Engineer: The target is a response regulatory domain-containing protein from Pedobacter antarcticus: MKSTTTLNIVIVDDNLIYQRIISYSLKQNSYNILFQAENGQDCLDQLRQSVVLPHLIILDLDMPVMNGYDTAIHLKASWPAIKIIAYSSTEDPKAFQKIMANGADHFVSKGNDIQELIRKIAQLIIPEVNENIQNGWRKV
The starting binder is a nanobody: QVQLVESGGGLVQPRGSLRLSCAASGFTSSILMVSWYRQAPGKEREMVSTISFVNGSTNYSDSVKGRFTISRDNAKNTVYLHMNSLKPEDTAVYYCNALTLYSEPWGQGTQVTVSS

Modelled complex:
């Protein structure tokens, strides 16, 4: 018996290949894609117009107009309940520290198989595991 | 357009090996990922293995890890599923599926039967 709980997810990435890979993989795992945005500003504009808010945003870091670091600050200021998974190709070790300080809940590398992202999403919907992860973020 | 044709299925004894092929034709440069699925009688279709054309990563379901290997031959536009240590539980129709820039085509399937 499959769960009937549906997460509303937003994809924010300027790379159309990754938008297609992520959206396909989310659909194969029965997640709902609320909308897709090409950069942080596009994401914020669509959120301001949306009647329904996402549970989770999958957020690229290197984007034009508004990058993921600035986007995370705005998201936490205006919609602090929305969870953020940073999904990035960067190998800069300071990027992890910066995005986590800006409010991301998890970081996943684009260098890994897409199923690593899917596993992180599933961890967010398991209440006991989520409680420990959230508490660990606040201690860091 | 991308078309996929599976081949290599058949009857095989337990603990035997088999190699499935997924030959792609058409606009093959648009392919981003290829996956193998299987469907046993009376069961839902399930993912078996995936290979990314973007970063080369592979993934396997828990039921086949360590026994199956997915690989790609770019020159032949073909993805292989190397199946070792086969079990009766591996009996199914095996399908390949591609994620392309434009479409998500399926092959017609190839039957794998592992005798008991």
């Amino acid at each position: 018996m499959k769960s009937t709980t549906t997460l509303n997810i937003v994809i924010v990435d300027d790379n159309l290949i990754y938008q297609r890979i992520i959206s396909y993989s989310l659909k194969q795992n029965s997640y709902n894609i609320l909308f897709q945005a090409e950069n942080g500003q596009d994401c914020l504009d669509q959120l301001r117009q949306s009647v329904v808010l996402p549970h989770l945003i999958i957020l690229d870091l290197d984007m034009p107009v508004m990058n993921g670091y600035d986007t995370a600050i705005h998201l936490k200021a205006s919609w602090p309940a929305i969870k953020i998974i940073a999904y990035s190709s960067t190998e800069d070790p300071k990027a992890f520290q910066k995005i986590m300080a800006n409010g991301a809940d998890h970081f996943v590398s684009k260098g890994n198989d897409i199923q690593e992202l899917i596993r992180k999403i599933a961890q967010l919907i398991i209440p006991e595991v989520n409680e420990n992860i959230q508490n660990g973020w606040r201690k860091v | 357009q991308v078309q996929l044709v599976e081949s290599g299925g058949g009857l095989v004894q337990p603990r035997g090996s088999l190699r499935l092929s997924c030959a792609a034709s058409g606009f093959t440069s648009s392919i981003l990922m290829v996956s193998w699925y299987r469907q046993a009688p009376g069961k839902e279709r399930e993912m078996v293995s995936t290979i990314s054309f973007v970063n080369g990563s592979t993934n396997y379901s828990d039921s086949v890890k360590g026994r199956f290997t997915i690989s790609r031959d770019n020159a032949k536009n073909t993805v292989y599923l190397h199946m070792n240590s086969l079990k009766p539980e591996d009996t199914a129709v095996y399908y390949c599926n591609a994620l392309t820039l434009y479409s998500e085509p399926w092959g017609q399937g190839t039957q794998v039967t592992v005798s008991s």
How does it sit?

Analyst: Every structure and binding change here is computed, not measured. Numbering is sequential along each chain, not an antibody scheme. The binder's CDR1 and CDR3 loops cover a target helix bearing Ile17, Arg20, Ile21 and Tyr24. CDR2 touches target Tyr18 and Ile21 and reaches the loop from Lys110 to Asp113.

Engineer: Taking that as the baseline, what does the binder swap Asn97→Met do?

Analyst: It comes out ahead in the prediction and is kept. This CDR3 residue trades a hydrogen bond to target Tyr24 for packing against it, so the aromatic ring may prefer a flexible, nonpolar neighbor.

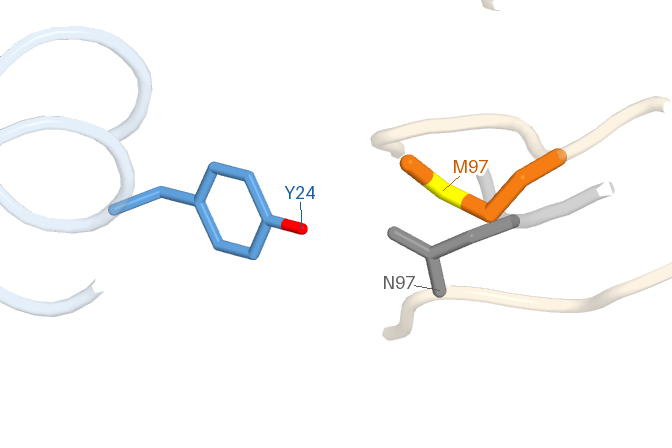
Asn97→Met beside target Tyr24, with the old side chain gray, the new one orange and the target blue. The close-ups each come from a single predicted structure, whose polar contacts are dashed; some don't hold up in repeat predictions, and the text doesn't count them.

Engineer: What about Met33→Tyr, Ser57→Arg and Leu99→Ile?

Analyst: Predicted affinity decreases sharply, so the baseline stays. There, Met33 grazes target Ile21 and Ile114, Ser57 hydrogen-bonds to target Asp113's backbone, and Leu99 rests on target Ile21 and Tyr24. The candidate cannot be placed reliably, leaving the cause open.

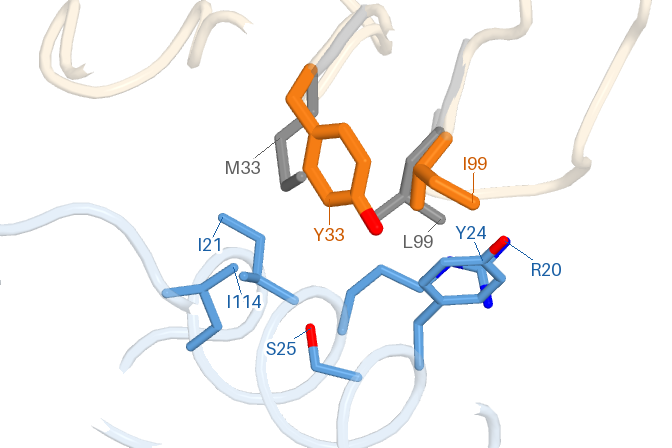
Met33→Tyr and Leu99→Ile laid onto the baseline pose, near target Ile21, Tyr24 and Ile114.

Engineer: And Met33→Tyr with Asn55→Ser?

Analyst: That pair comes out far behind in the prediction and is dropped. Tyr33 only brushes target Tyr24 and Ser25. In CDR2, Asn55 hydrogen-bonds to the target backbone at Lys110, Gly111 and Asn112, whereas the shorter serine hardly reaches it. Those lost bonds may matter, though neither swap is isolated.

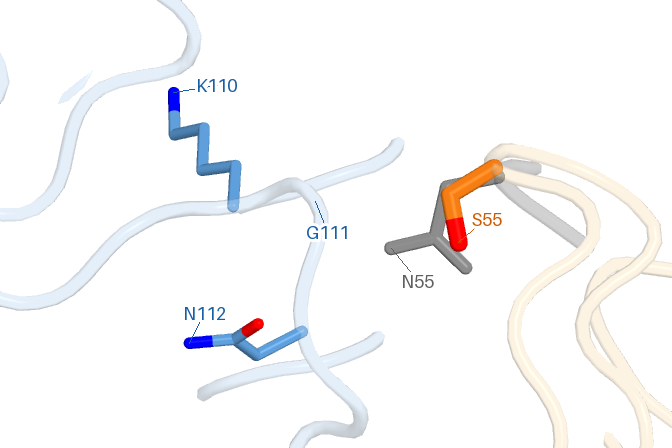
Asn55→Ser beside target Lys110, Gly111 and Asn112.

Engineer: How do Asn55→Thr and Thr100→Glu fare?

Analyst: They are computed to be unfavorable and are not kept. Thr55 also loses the loop hydrogen bonds, while Glu100 retains the backbone bond to target Arg20. New contacts elsewhere, with target Gln28 and Leu16, apparently cannot compensate.

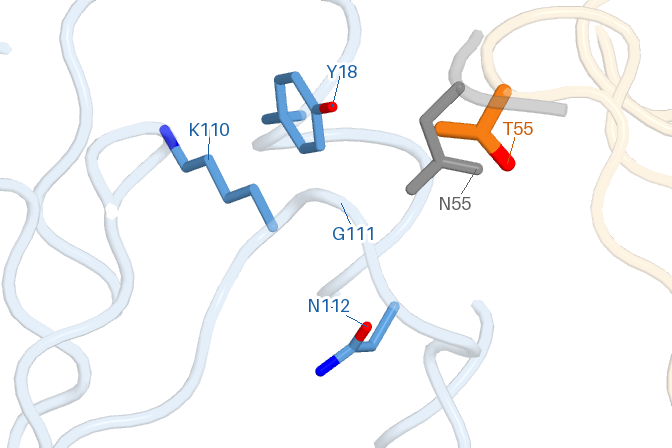
Asn55→Thr beside target Tyr18, Lys110, Gly111 and Asn112.

Engineer: What about Ser52→Met and Thr58→Ile?

Analyst: Predicted affinity increases, and both CDR2 swaps join the baseline. Ser52 has no steady contact, but Met52 lies against target Ile21, Asp113 and Ile114, plausibly filling space between helix and loop. Binder Met33 also settles onto target Tyr24. Position 58 skims Asp113 either way, although its contribution cannot be separated.

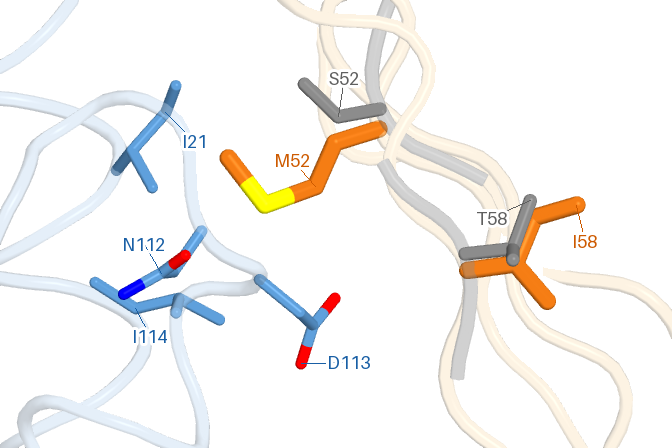
Ser52→Met and Thr58→Ile with target Ile21, Asp113 and Ile114.

Engineer: And Leu32→Val, Val54→Ile and Ser103→Thr?

Analyst: This candidate comes out ahead in the prediction and becomes the baseline. The larger Ile54 keeps target Tyr18 and adds Ile17. In CDR1, Val32 holds target Ile17 and Ile21 but releases Arg20, whose bond to the backbone at binder position 103 persists. Binder Leu99 and Leu101 gain packing against Arg20 and Ile17, respectively. A closer nonpolar fit may outweigh Asn55 losing its bond to target Gly111.

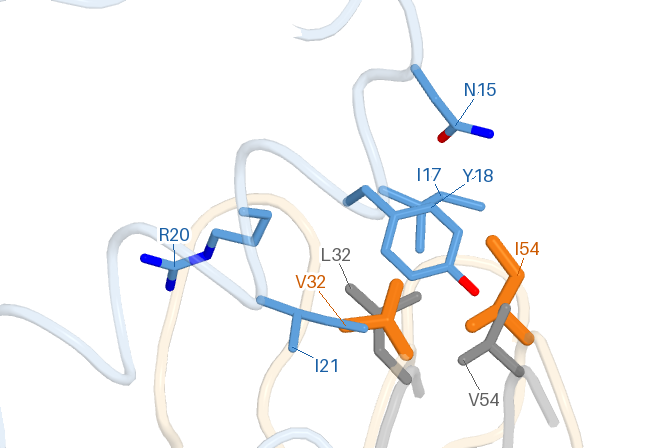
Val54→Ile and Leu32→Val with target Ile17, Tyr18, Arg20 and Ile21.

Engineer: What happens with Ser57→Pro, Leu101→Met and Tyr102→Phe?

Analyst: Together they are computed to be strongly unfavorable, and the baseline stands. Proline has no hydrogen-bond donor and loses serine's bond to target Asp113. Met101 adds packing against target Leu16 and Arg20, and position 102 stays peripheral. Binder Val32 and Met52 both lose contacts, suggesting a wider disturbance.

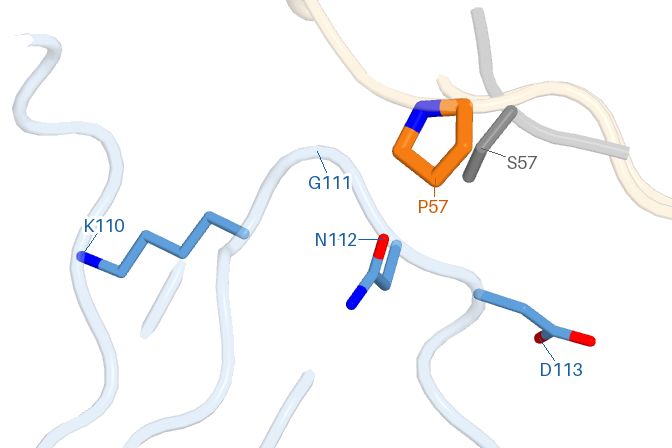
Ser57→Pro beside target Gly111, Asn112 and Asp113.

Engineer: And Glu104→Arg alone?

Analyst: Predicted affinity decreases steeply, so glutamate stays. This CDR3 residue forms a salt bridge with target Arg20 and leans on Tyr24. The candidate has no dependable pose, but replacing that attraction with neighboring positive charges is a likely cause.

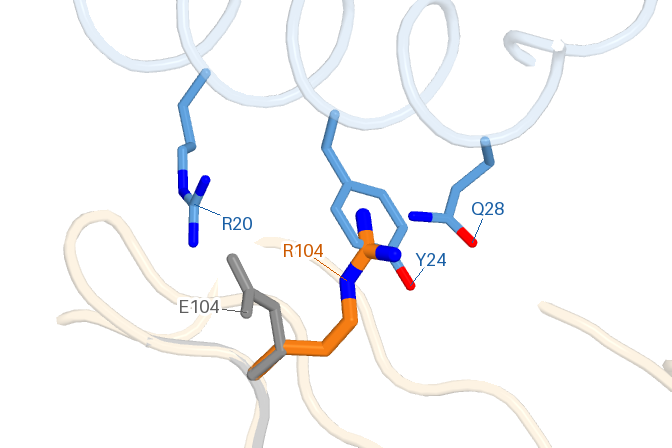
Glu104→Arg laid onto the baseline pose, near target Arg20, Tyr24 and Gln28.

Engineer: How about Ile54→Ala with Tyr102→Trp?

Analyst: The prediction puts them far behind, and neither is kept. Alanine gives up isoleucine's packing against target Ile17 and Tyr18, while tryptophan, like tyrosine, merely grazes Arg20. The lost nonpolar coverage probably contributes.

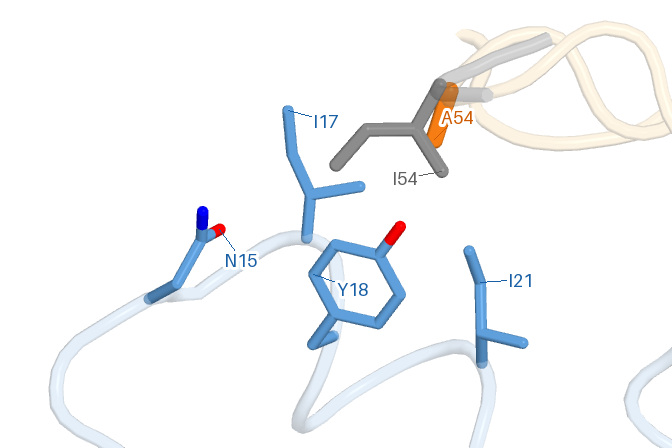
Ile54→Ala beside target Ile17 and Tyr18.

Engineer: What do Ser57→Pro, Leu99→His and Thr100→Ile do?

Analyst: Predicted affinity decreases greatly, leaving the baseline unchanged. The original residues bond to target Asp113, cover the helix and bond to target Arg20, respectively. Polar histidine may suit the helix poorly, but without a trustworthy pose that is conjecture.

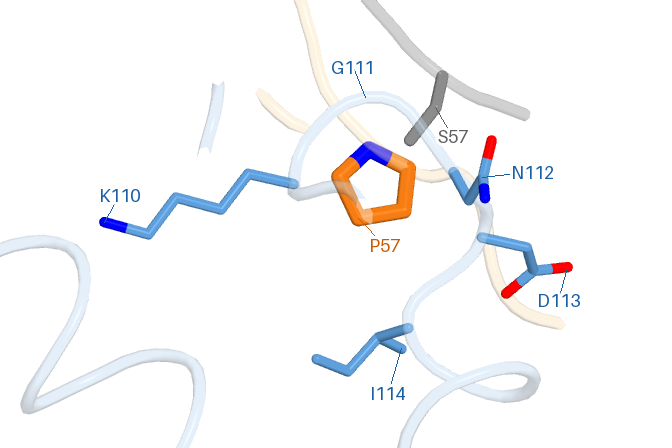
Ser57→Pro beside the target stretch from Lys110 to Ile114.

Engineer: And Met97→Ile?

Analyst: It comes out behind in the prediction, so methionine remains. Its packing against target Tyr24 gives way to no steady contact. Being nonpolar seems insufficient, as the shorter, branched isoleucine may lack the reach.

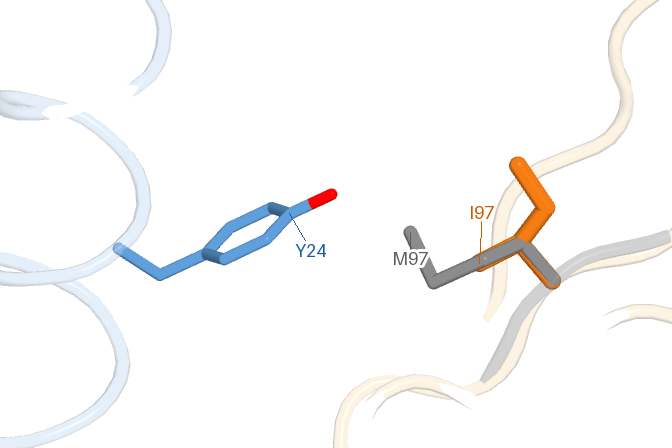
Met97→Ile beside target Tyr24.

Engineer: What about Thr100→Val?

Analyst: The swap is computed to be highly unfavorable and is dropped. A methyl replaces a hydroxyl, yet the backbone bond to target Arg20 survives. The contacts do not explain this result.

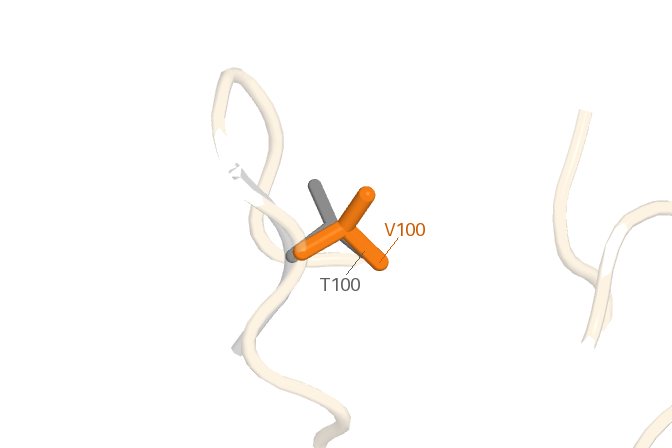
Thr100→Val, with no target residue close enough to draw.

Engineer: And Leu99→Met?

Analyst: Predicted affinity decreases markedly, so leucine stays. Both side chains lie against target Arg20, Ile21 and Tyr24, though binder Ser57 loses its packing with target Asn112. Leucine's branched shape may fit better, but the contacts hardly account for so large a change.

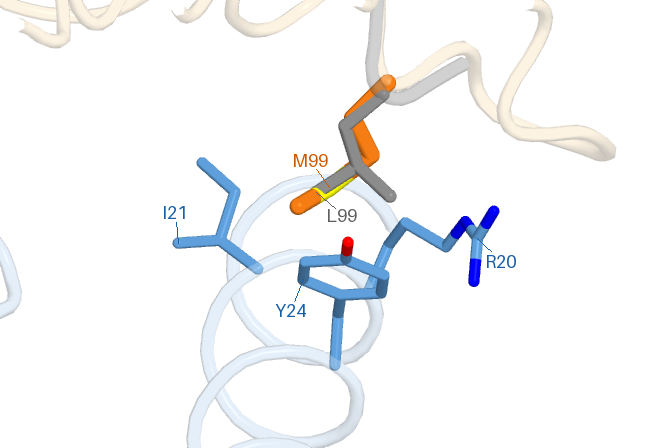
Leu99→Met with target Arg20, Ile21 and Tyr24.

Engineer: How do Val32→Met, Ser57→Thr and Thr100→Gln fare?

Analyst: They come out far behind in the prediction and are discarded. Met32 adds contact with target Arg20, and Gln100 keeps its backbone bond there. Thr57, despite its hydroxyl, loses the bond to target Asp113, and binder Leu101 leaves target Ile17. Either loss could contribute.

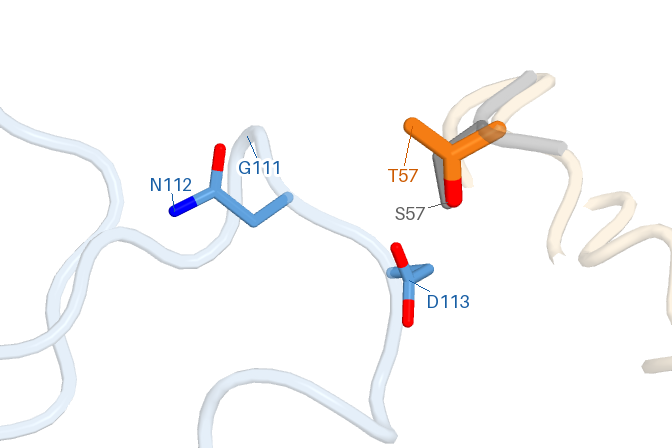
Ser57→Thr beside target Gly111, Asn112 and Asp113.

Engineer: What about Val32→Lys, Ile54→His and Met97→Ile?

Analyst: This combination is computed to be very unfavorable, and the baseline holds. The original residues cover target Ile17, Tyr18, Ile21 and Tyr24, while the candidate's placement is uncertain. Lysine and histidine may be too polar for that surface, and Ile97 is already unfavorable alone in the prediction.

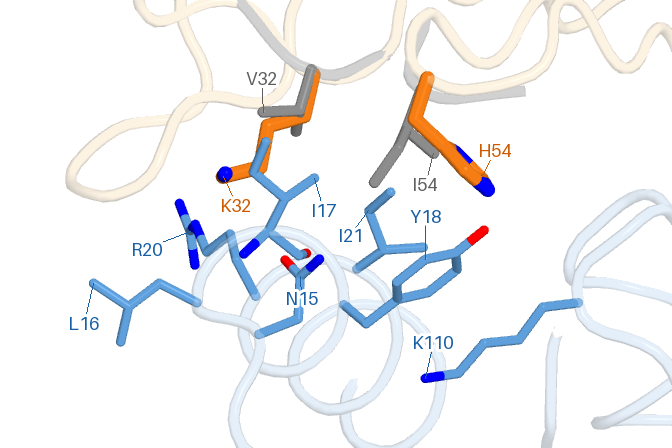
Ile54→His and Val32→Lys laid onto the baseline pose, near target Ile17, Tyr18, Arg20 and Ile21.

Engineer: And Met52→Ser, Asn55→Asp and Ile58→Thr?

Analyst: Predicted affinity decreases sharply, so none is kept. No reliable pose emerges. The swaps undo the earlier pair that brought Met52's packing, and aspartate cannot donate hydrogen bonds as Asn55 can. Its charge might also repel target Asp113.

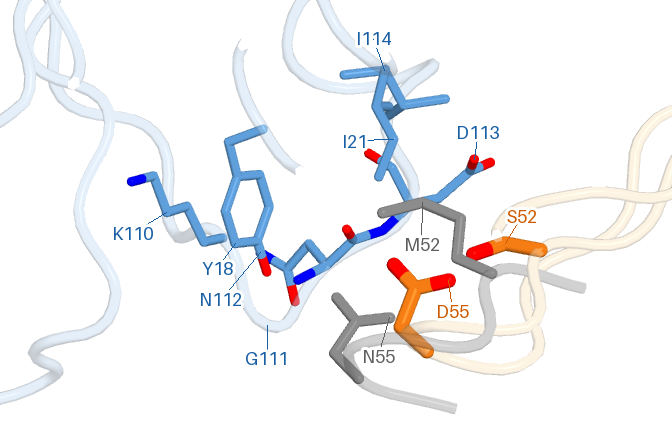
Asn55→Asp and Met52→Ser with target Ile21, Lys110, Asn112, Asp113 and Ile114.

Engineer: Which design is best overall?

Analyst: The one carrying Leu32→Val, Ser52→Met, Val54→Ile, Thr58→Ile, Asn97→Met and Ser103→Thr. It comes out far ahead of the start in the prediction, with a confidently modelled interface.
Its sequence is: QVQLVESGGGLVQPRGSLRLSCAASGFTSSIVMVSWYRQAPGKEREMVSTIMFINGSINYSDSVKGRFTISRDNAKNTVYLHMNSLKPEDTAVYYCMALTLYTEPWGQGTQVTVSS

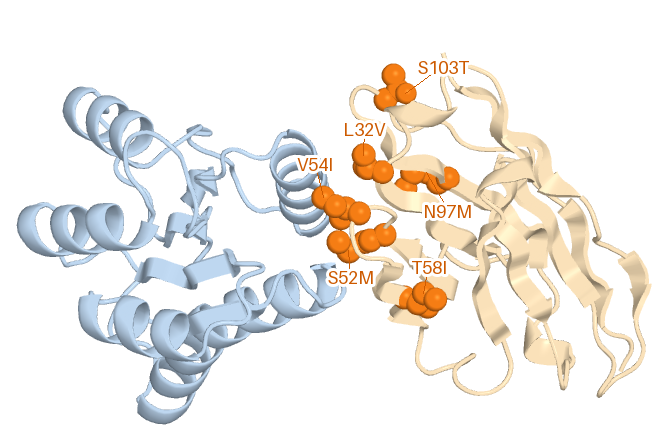
The final complex, with the target pale blue, the binder pale orange and side chains that differ from the start as orange spheres.

Engineer: What does this target want from a binder?

Analyst: The predictions favor well-fitted nonpolar side chains along its helix. Binder Val32 and Ile54 cover target Ile17, Tyr18 and Ile21, while Leu99 and the long Met97 meet Tyr24, and Met52 spans Ile21 to Ile114. Around them, they favor polar anchors: binder Asn55's amide and the small Ser57 bonding to the target loop's backbone, and the acidic Glu104 and CDR3 backbone holding target Arg20.

They disfavor arginine at binder position 104, and even the mild changes to Ile97, Met99 or Val100. On the less certain evidence of combined swaps, they also argue against shrinking position 54, putting polar residues on the nonpolar patch, placing tyrosine at 33, or replacing Asn55 or Ser57.